# Fitting a helical minibinder to arabinose 5-phosphate isomerase KdsD

A surface that mixes hydrophobic side chains with charged ones poses a double problem. A binder must cover the greasy parts closely, yet any charge it shields from water needs a new partner. The site considered here, on the bacterial arabinose 5-phosphate isomerase KdsD, was such a surface, built mostly from helices.

Target sequence: MLDEIFSEEEEIQAEREAEAARLGAQVLGLPIKELSTLKPPVCVPREASLREAIRRMNESGVGCVLIEDHGRLCGIFTERDVLTKVVGQPLDLDHEQVQAFMTPDPEVLSPDDRVSFALNLMTVGGFRHVPLVDEGGRPAGVVSMRNVVDYMVEVFRTEVLNLPPSPRHLVHSRDGG

Starting binder, 63 residues: NLKRAMNEFESAIKSLVERKRNGEEIEDEEAEKEYIEYLLHRVFRARLGLPPIEPDHPEYKKL

This is the structural model for those sequences.
């Protein structure tokens, strides 16, 4: 009797862990464009002032802005750039152009690339954001580790809310990873 | 190692989601998500064969 109860609890816990692993693997195997937590990119022209670039960043609640040259991506300007290149400098924010402070020609991905590859790139490259471009080099979005975490929290919350507590037999998702 | 990093990451996600499912008020959800981001970074360092680093490590703080 007690051994059966303990064994049953161990099986339930193992199935919950397997469910979480499958959901996580499913997200990492998705194309980036499938992340519903992505926001439209915030873009400014390369001639925009530092003040305008920072204003757009703050107003939209984003950690970076993409920099355009006639509709094509040419750079990225981040909150980290503000901290490391602007704060504490004797700059006229209205006269300085963002292109002098951006990271030019950043590494980019396609919205069709896998989430796991974006995370690999961010880890190896030591950056928080990867711009997404279309085939013409036009801004299509930005992906970050936070976007992936937000999506996993949202997906797991939705999946769990639609299932009874500890539903052993409802974990039959096809593993895409 | 990778298995430990994955387990820590998955446990943190599961804990947050279960508490939200149970109707608990999450005192500082942004801070928990920041920690989960760090754990995800550790997973990908392990996948790449890199040694783990702590959240206050200069290489992580540069992000």
């Amino acid at each position: 009797m007690l051994d059966e109860i303990f064994s049953e609890e161990e099986e339930i816990q193992a199935e919950r862990e397997a469910e979480a692993a499958r959901l996580g693997a499913q997200v990492l195997g998705l194309p980036i464009k499938e992340l519903s937590t992505l926001k439209p990119p915030v873009c400014v022209p390369r001639e925009a002032s530092l003040r305008e670039a920072i204003r757009r960043m703050n107003e939209s609640g984003v950690g970076c802005v993409l920099i355009e040259d006639h509709g094509r991506l040419c750079g990225i300007f981040t909150e980290r750039d503000v901290l490391t290149k602007v704060v504490g400098q004797p700059l006229d924010l209205d006269h300085e152009q963002v292109q002098a402070f951006m990271t030019p020609d950043p590494e980019v991905l396609s919205p069709d690339d896998r989430v796991s590859f974006a995370l690999n790139l961010m880890t190896v490259g030591g950056f928080r954001h990867v711009p997404l471009v279309d085939e013409g080099g036009r801004p299509a979005g930005v992906v970050s580790m936070r976007n992936v975490v937000d999506y996993m929290v949202e997906v797991f919350r939705t999946e769990v809310l639609n299932l009874p507590p500890s539903p052993r037999h409802l974990v039959h998702s096809r593993d895409g990873g | 190692n990778l298995k430990r990093a994955m387990n820590e990451f998955e446990s943190a996600i599961k804990s947050l989601v279960e508490r939200k499912r149970n109707g608990e008020e999450i005192e500082d959800e942004e801070a928990e998500k920041e920690y989960i981001e760090y754990l995800l970074h550790r997973v990908f360092r392990a996948r790449l064969g890199l040694p783990p680093i702590e959240p206050d490590h200069p290489e992580y703080k540069k992000l």

All structures and effects on binding described here came from computational prediction, not from laboratory measurement.

In the starting model, the binder's first helix lay against target Met152, Val153 and Phe156. Its second helix ran from target Arg146 to the region around Thr123, and its terminal loop reached target Phe127 and Arg128. Each step made two mutations in the best design so far.

## Step 1: Glutamate 37 to tyrosine, leucine 63 to glutamine

Binder Glu37, in the second helix, formed a salt bridge with target Arg146, while the terminal Leu63 rested on target Gly126, Phe127 and Arg128. If these mutations were introduced, binding was predicted to weaken greatly.

The variant could not be placed reliably on the target, and the starting design stayed. Losing either the charge pair or the hydrophobic cover could have been responsible.

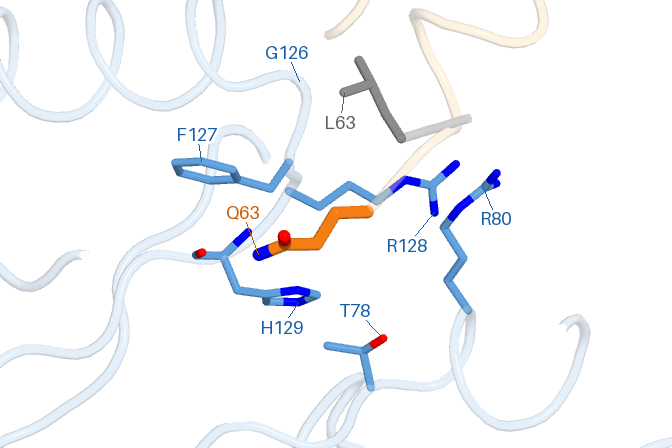
Leucine 63 to glutamine, laid onto the earlier pose, with the old side chain gray, the new one orange, and target residues including Gly126, Phe127 and Arg128 blue. These views use one predicted model apiece and draw its polar contacts as dashes; some don't hold up in repeat predictions, and the text doesn't count them.

## Step 2: Glutamate 10 to tyrosine, leucine 16 to phenylalanine

In the binder's first helix, Glu10 touched target Ala21, and Leu16 only grazed target Val153. Relative to the starting design, the mutations made a better predicted binder.

Tyr10 covered target Gly24 as well as Ala21, and Phe16 settled against Val153. The rings probably filled space over these small nonpolar residues, though their contributions were not separated. Both were carried forward.

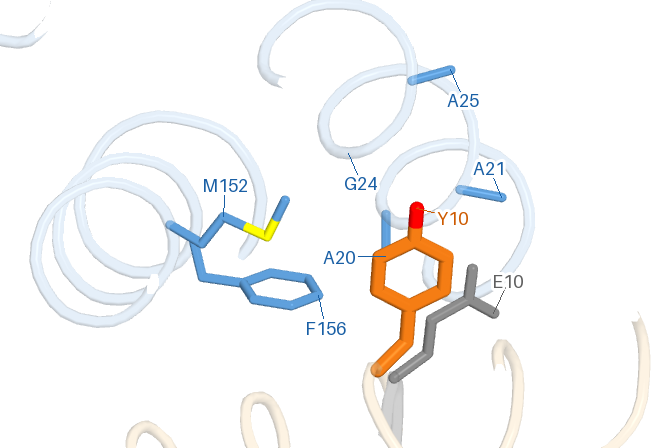
Glutamate 10 to tyrosine, beside target Ala21, Gly24 and Ala25.

## Step 3: Glutamate 37 to tyrosine, leucine 48 to lysine

Binder Glu37 now touched target Met145 as well as Arg146, and Leu48, farther along the second helix, lay on target Thr123 and Val124. Judged against the best design so far, the pair conferred sharply diminished predicted binding.

No dependable binding arrangement emerged, and neither mutation was kept. Tyrosine could not offset arginine's charge, and lysine may have suited a largely nonpolar patch poorly.

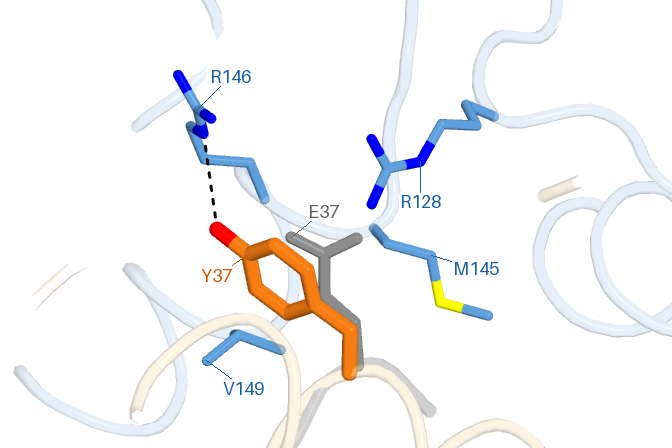
Glutamate 37 to tyrosine, near target Met145, Arg146 and Val149.

## Step 4: Isoleucine 13 to alanine, histidine 41 to asparagine

Binder Ile13 nestled among target Met152, Val153 and Phe156, while His41 in the second helix met target Thr123 and Met145. As far as modelled binding went, the mutations were strongly detrimental.

Both smaller residues only skimmed the target, and binder Tyr10 and Leu48 also lost some contact. Shortening probably left gaps under both helices. The pair was dropped.

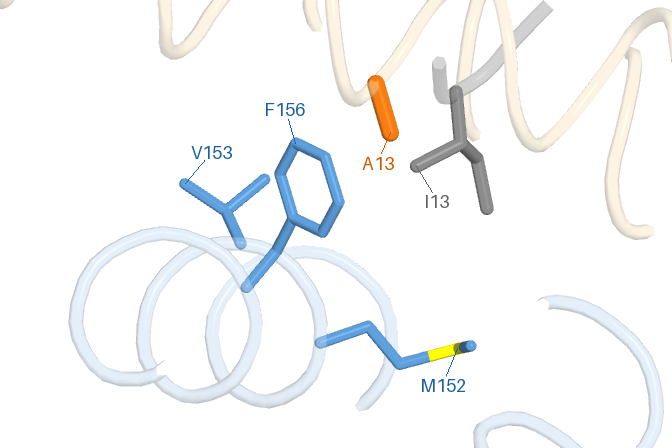
Isoleucine 13 to alanine, facing target Met152, Val153 and Phe156.

## Step 5: Glutamate 37 to tryptophan, arginine 45 to asparagine

Binder Glu37 paired with target Arg146, whereas Arg45, two turns along, scarcely reached target Thr123. With these mutations introduced, binding was expected to weaken severely.

The model found no trustworthy placement, and the variant was discarded. Replacing the acid with a bulky neutral ring was a plausible cause, although the asparagine could have contributed.

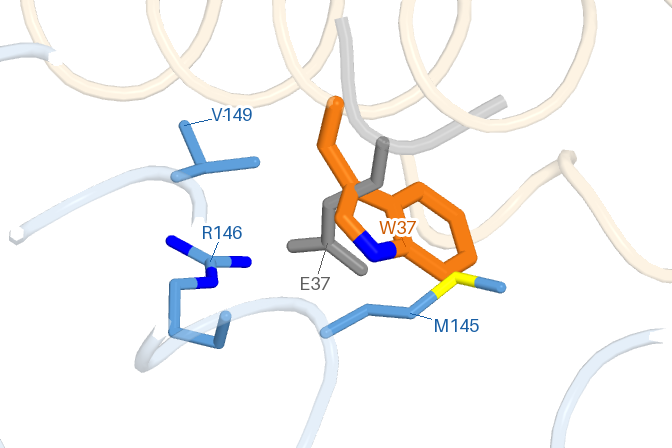
Glutamate 37 to tryptophan, with target Met145, Arg146 and Val149.

## Step 6: Lysine 33 to glutamine, arginine 45 to leucine

In the second helix, binder Lys33 lay along target Arg146 and formed a salt bridge with target Asp150, while binder Arg45 brushed target Thr123. Relative to the best design so far, the variant was a much poorer predicted binder.

Gln33 made only glancing contact. Leu45 sat more firmly on Thr123, but that apparently did not repay the lost charge pair. Neither mutation was retained.

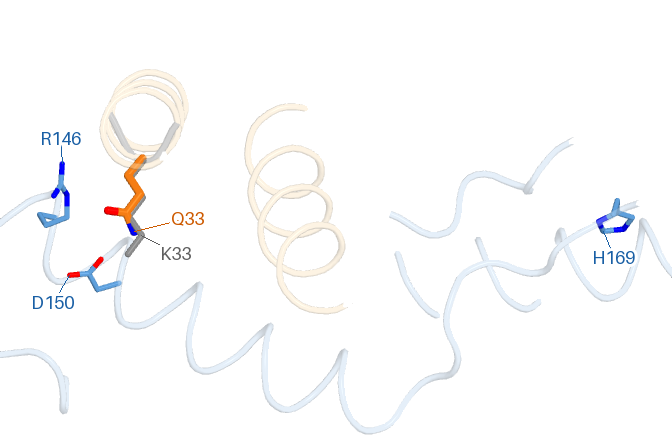
Lysine 33 to glutamine, beside target Arg146 and Asp150.

## Step 7: Glutamate 37 to aspartate, leucine 48 to lysine

Binder Glu37 contacted target Met145 and Arg146, and Leu48 covered target Thr123 and Val124. Judged against the best design so far, the mutations conferred diminished computed binding and were set aside.

Asp37 kept the salt bridge but lost Met145, and Lys48 held only Val124. Step 3 had paired the same lysine with Tyr37 and fell further, which suggested that negative charge at position 37 mattered.

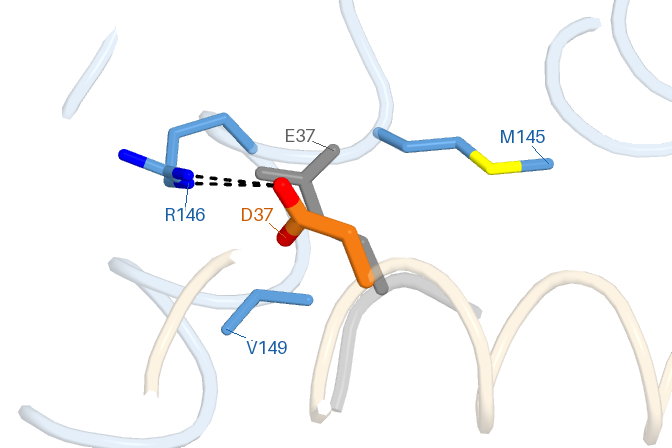
Glutamate 37 to aspartate, near target Met145, Arg146 and Val149.

## Step 8: Isoleucine 36 to glutamate, glutamate 37 to threonine

Binder Ile36 leaned on target Val149, next to the bridge between binder Glu37 and target Arg146. For predicted binding, the pair was highly detrimental.

The binder's position became uncertain, and the variant was dropped. An acid one position earlier apparently could not stand in for Glu37, perhaps because it would have faced a hydrophobic valine.

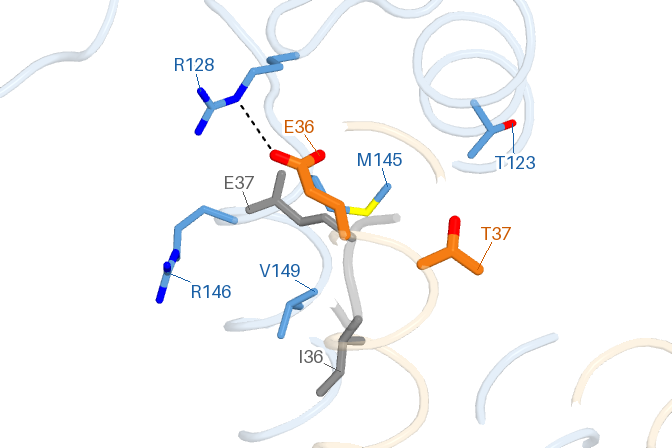
Isoleucine 36 to glutamate and glutamate 37 to threonine, with target Met145, Arg146 and Val149.

## Step 9: Phenylalanine 16 to leucine, glutamate 34 to isoleucine

Binder Phe16 rested on target Val153, while Glu34 in the second helix lay at the fringe of target Arg146. If both were replaced, binding was predicted to weaken greatly.

No reliable complex resulted, so both residues stayed. Leucine at position 16 had been compatible with the starting complex, casting suspicion on the loss of an acid near Arg146. Glu34's faint contact did not explain so large a drop, however.

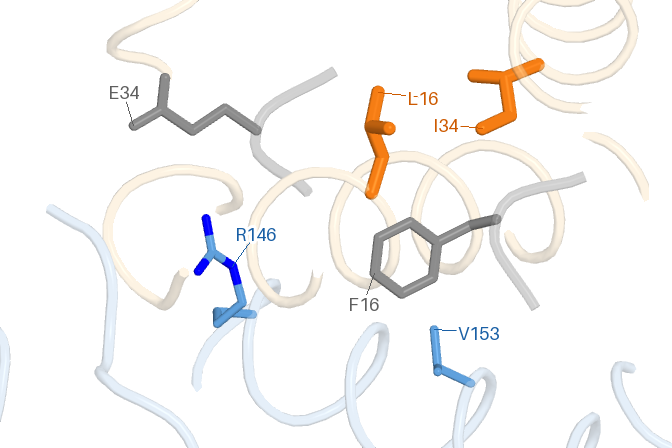
Phenylalanine 16 to leucine and glutamate 34 to isoleucine, laid onto the earlier pose beside target Arg146 and Val153.

## Step 10: Arginine 21 to tryptophan, phenylalanine 44 to methionine

Binder Arg21, in the first helix, sat near the like charge of target Arg16. Phe44, in the second, spanned target Leu28, Ser116, Leu119, Asn120 and Thr123. Relative to the best design so far, the variant was a roughly equivalent predicted binder and was not adopted.

Trp21 reached target Leu163, Pro164, Ser166 and Pro167, while Met44 retained only Leu119 and Thr123. A gain may have cancelled a loss, or both changes may have mattered little.

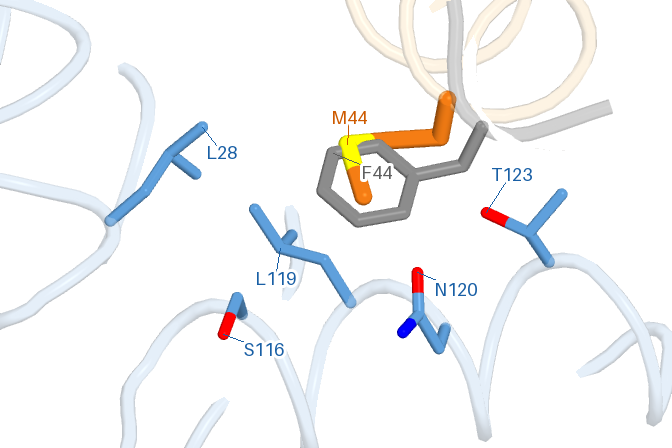
Phenylalanine 44 to methionine, among target Leu28, Ser116, Leu119, Asn120 and Thr123.

## Step 11: Lysine 14 to leucine, lysine 61 to tyrosine

Binder Lys14, in the first helix, hardly engaged target Glu17 and Phe156. Lys61, in the terminal loop, made a backbone hydrogen bond to target Arg80. Judged against the best design so far, the mutations conferred improved predicted binding.

Leu14 lay against target Arg16 and Glu17, and Tyr61 against target Phe127 and Arg128. Binder Tyr10 gained contact with target Met152 and a hydrogen bond to the backbone of target Ala25, while binder Arg21 bonded to the backbone of target Leu161. Neutral side chains plausibly fitted beside the target's arginines more easily than lysines did. Both mutations were carried forward.

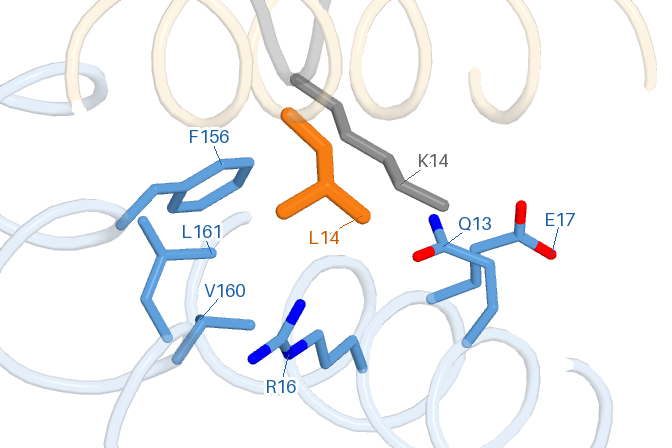
Lysine 14 to leucine, near target Arg16, Glu17 and Phe156.

## Step 12: Phenylalanine 9 to tyrosine, glutamate 30 to lysine

Binder Phe9, in the first helix, touched target Met152, and Glu30, in the second, formed a salt bridge with target Arg146. As far as computed binding went, the pair was detrimental.

The binder took a different pose, with Tyr9 hydrogen bonding to the backbone of target Glu79 and Leu83, and Lys30 finding no lasting partner. Repulsion from Arg146 or a hydroxyl in a greasy contact could have disfavored the earlier arrangement. Neither mutation was kept.

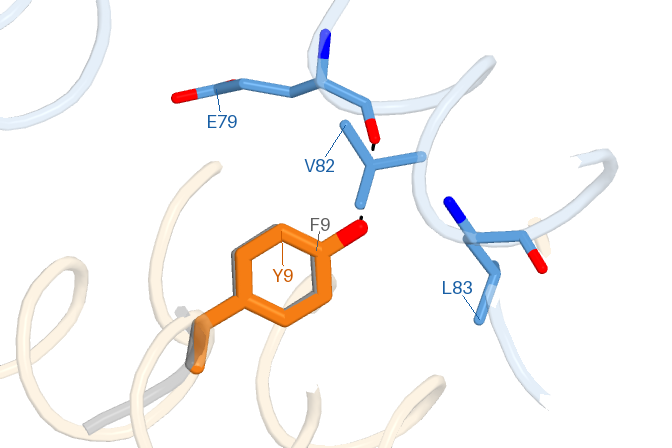
Phenylalanine 9 to tyrosine, with the old binder laid onto the new pose near target Glu79, Val82 and Leu83.

## Step 13: Leucine 14 to phenylalanine, tyrosine 61 to asparagine

Binder Leu14 adjoined target Arg16 and Glu17, and Tyr61 covered target Phe127 and Arg128. With these mutations introduced, binding was expected to weaken substantially.

Phe14 traded Glu17 for target Val160, Asn61 traded Phe127 for target Arg80, and binder Tyr10 lost its hydrogen bond. The bulkier residue may have nudged the first helix while the loop lost useful aromatic contact. The variant was discarded.

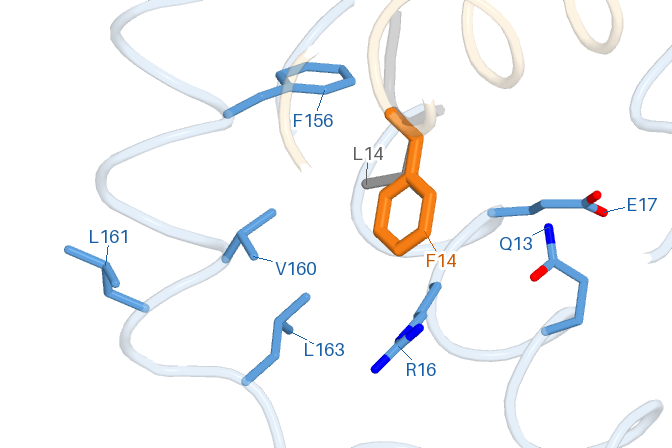
Leucine 14 to phenylalanine, beside target Arg16, Glu17 and Val160.

## Step 14: Leucine 14 to glutamine, leucine 48 to phenylalanine

Binder Leu14 met target Arg16 and Glu17, while Leu48 met target Thr123 and Val124. Relative to the best design so far, the mutations made a poorer predicted binder.

Gln14 made only loose contact, Phe48 exchanged Thr123 for target Asn120, and binder Tyr10 again lost its hydrogen bond. Leucine's size and nonpolar character probably fitted better at one or both sites, and both leucines stayed.

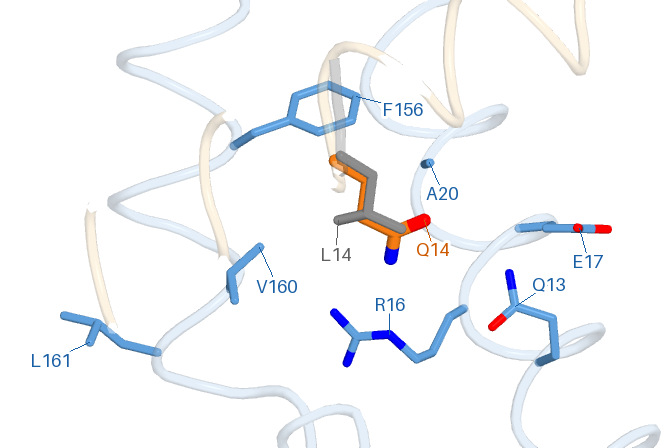
Leucine 14 to glutamine, with target Arg16, Glu17, Ala20 and Phe156.

## Step 15: Tyrosine 10 to isoleucine, valine 17 to tryptophan

Binder Tyr10 touched target Ala21, Gly24, Met152 and Phe156 and bonded to the Ala25 backbone. Binder Val17 sat among target Val153, Phe156, Arg157 and Leu161. Judged against the best design so far, the pair conferred diminished modelled binding and was dropped.

Ile10 lay on target Glu17, Ala20 and Ala21 without the hydrogen bond. Neither Trp17 nor binder Ile13 held Val153, suggesting that the large ring propped the helix away.

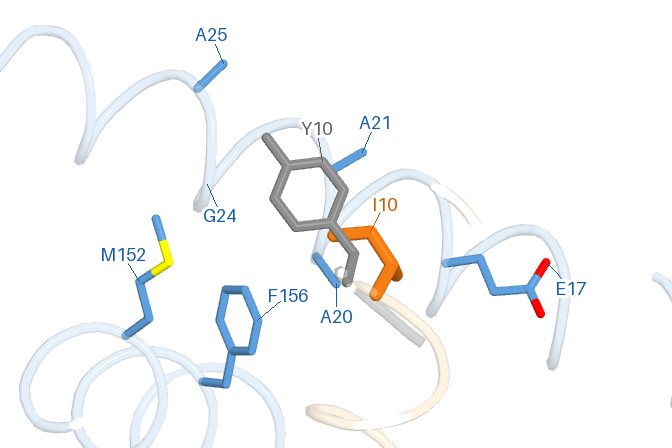
Tyrosine 10 to isoleucine, near target Glu17, Ala20, Ala21 and Ala25.

## Step 16: Isoleucine 13 to valine, valine 17 to leucine

Binder Ile13 and Val17, a turn apart, shared target Val153 and Phe156. As far as predicted binding went, these conservative mutations were detrimental.

Both new residues kept the same partners, so their own contacts did not explain the result. Binder Tyr10 lost target Met152 and binder Glu37 lost target Met145, hinting at a subtle shift in seating. The pair was not retained.

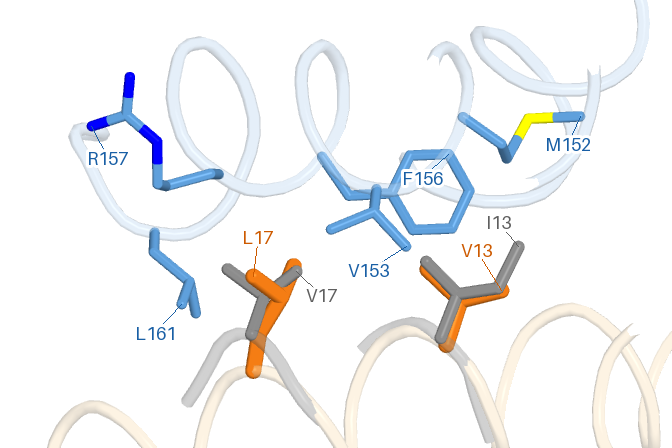
Isoleucine 13 to valine and valine 17 to leucine, facing target Met152, Val153, Phe156, Arg157 and Leu161.

## Step 17: Leucine 40 to methionine, arginine 45 to tyrosine

In the second helix, binder Leu40 fitted against target Leu119, Met145 and Val148, and Arg45 now rested on target Thr123. If these mutations were introduced, binding was predicted to weaken greatly.

Met40 kept those partners and added target Val149, Tyr45 still touched Thr123, and binder Glu37 lost Met145. These modest changes did not account for the size of the decline. Neither mutation was kept.

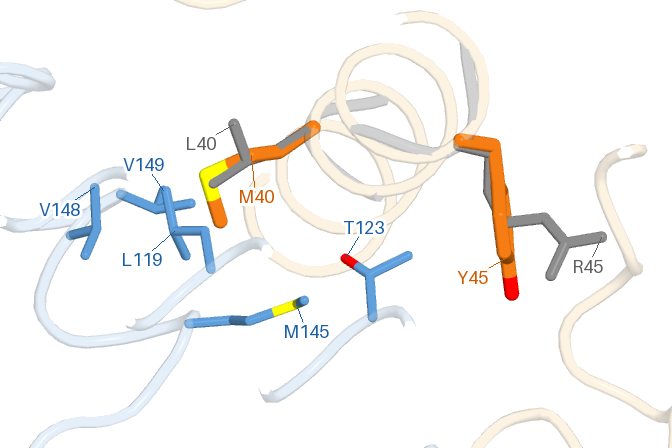
Leucine 40 to methionine and arginine 45 to tyrosine, with target Leu119, Thr123, Met145, Val148 and Val149.

## The resulting design

The best design overall came from step 11 and differed from the start by Tyr10, Leu14, Phe16 and Tyr61. It was predicted to bind far better than the starting binder, and its interface was modelled with confidence.

Final sequence: NLKRAMNEFYSAILSFVERKRNGEEIEDEEAEKEYIEYLLHRVFRARLGLPPIEPDHPEYYKL

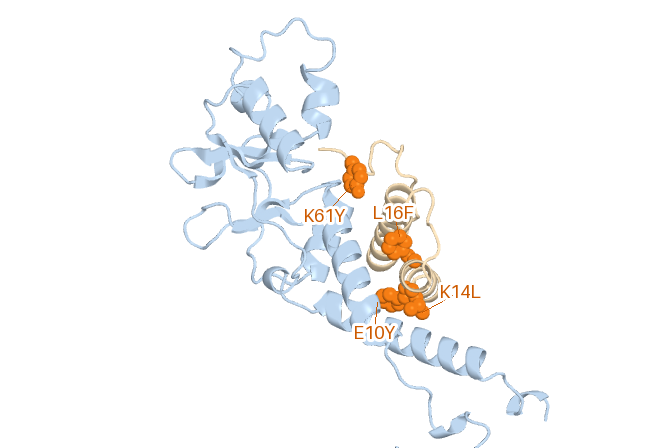
The final complex, with the target pale blue, the binder pale orange, and side chains that differ from the start as orange spheres.

## What this target wanted from a binder

Because mutations came in pairs, preferences at single positions remained inferences. On the binder's first helix, the predictions favored closely fitted hydrophobic residues over target Met152, Val153 and Phe156: aromatics at 9, 10 and 16, isoleucine at 13 and valine at 17. Tyr10 also supplied a hydrogen bond, and Leu14 suited the edge beside target Arg16 and Glu17.

On the second helix, they favored glutamates at 30 and 37 for target Arg146 and lysine at 33 for target Asp150. Binder Ile36, Leu40, His41, Phe44 and Leu48 covered the adjoining surface, although methionine at 44 was tolerated alongside Trp21. In the loop, they favored an aromatic at 61 against target Phe127 and Arg128.

The predictions disfavored variants that removed or reversed the paired charges, above all at position 37, put polar groups into hydrophobic contacts, or changed the size of the snugly seated residues at 13 and 17.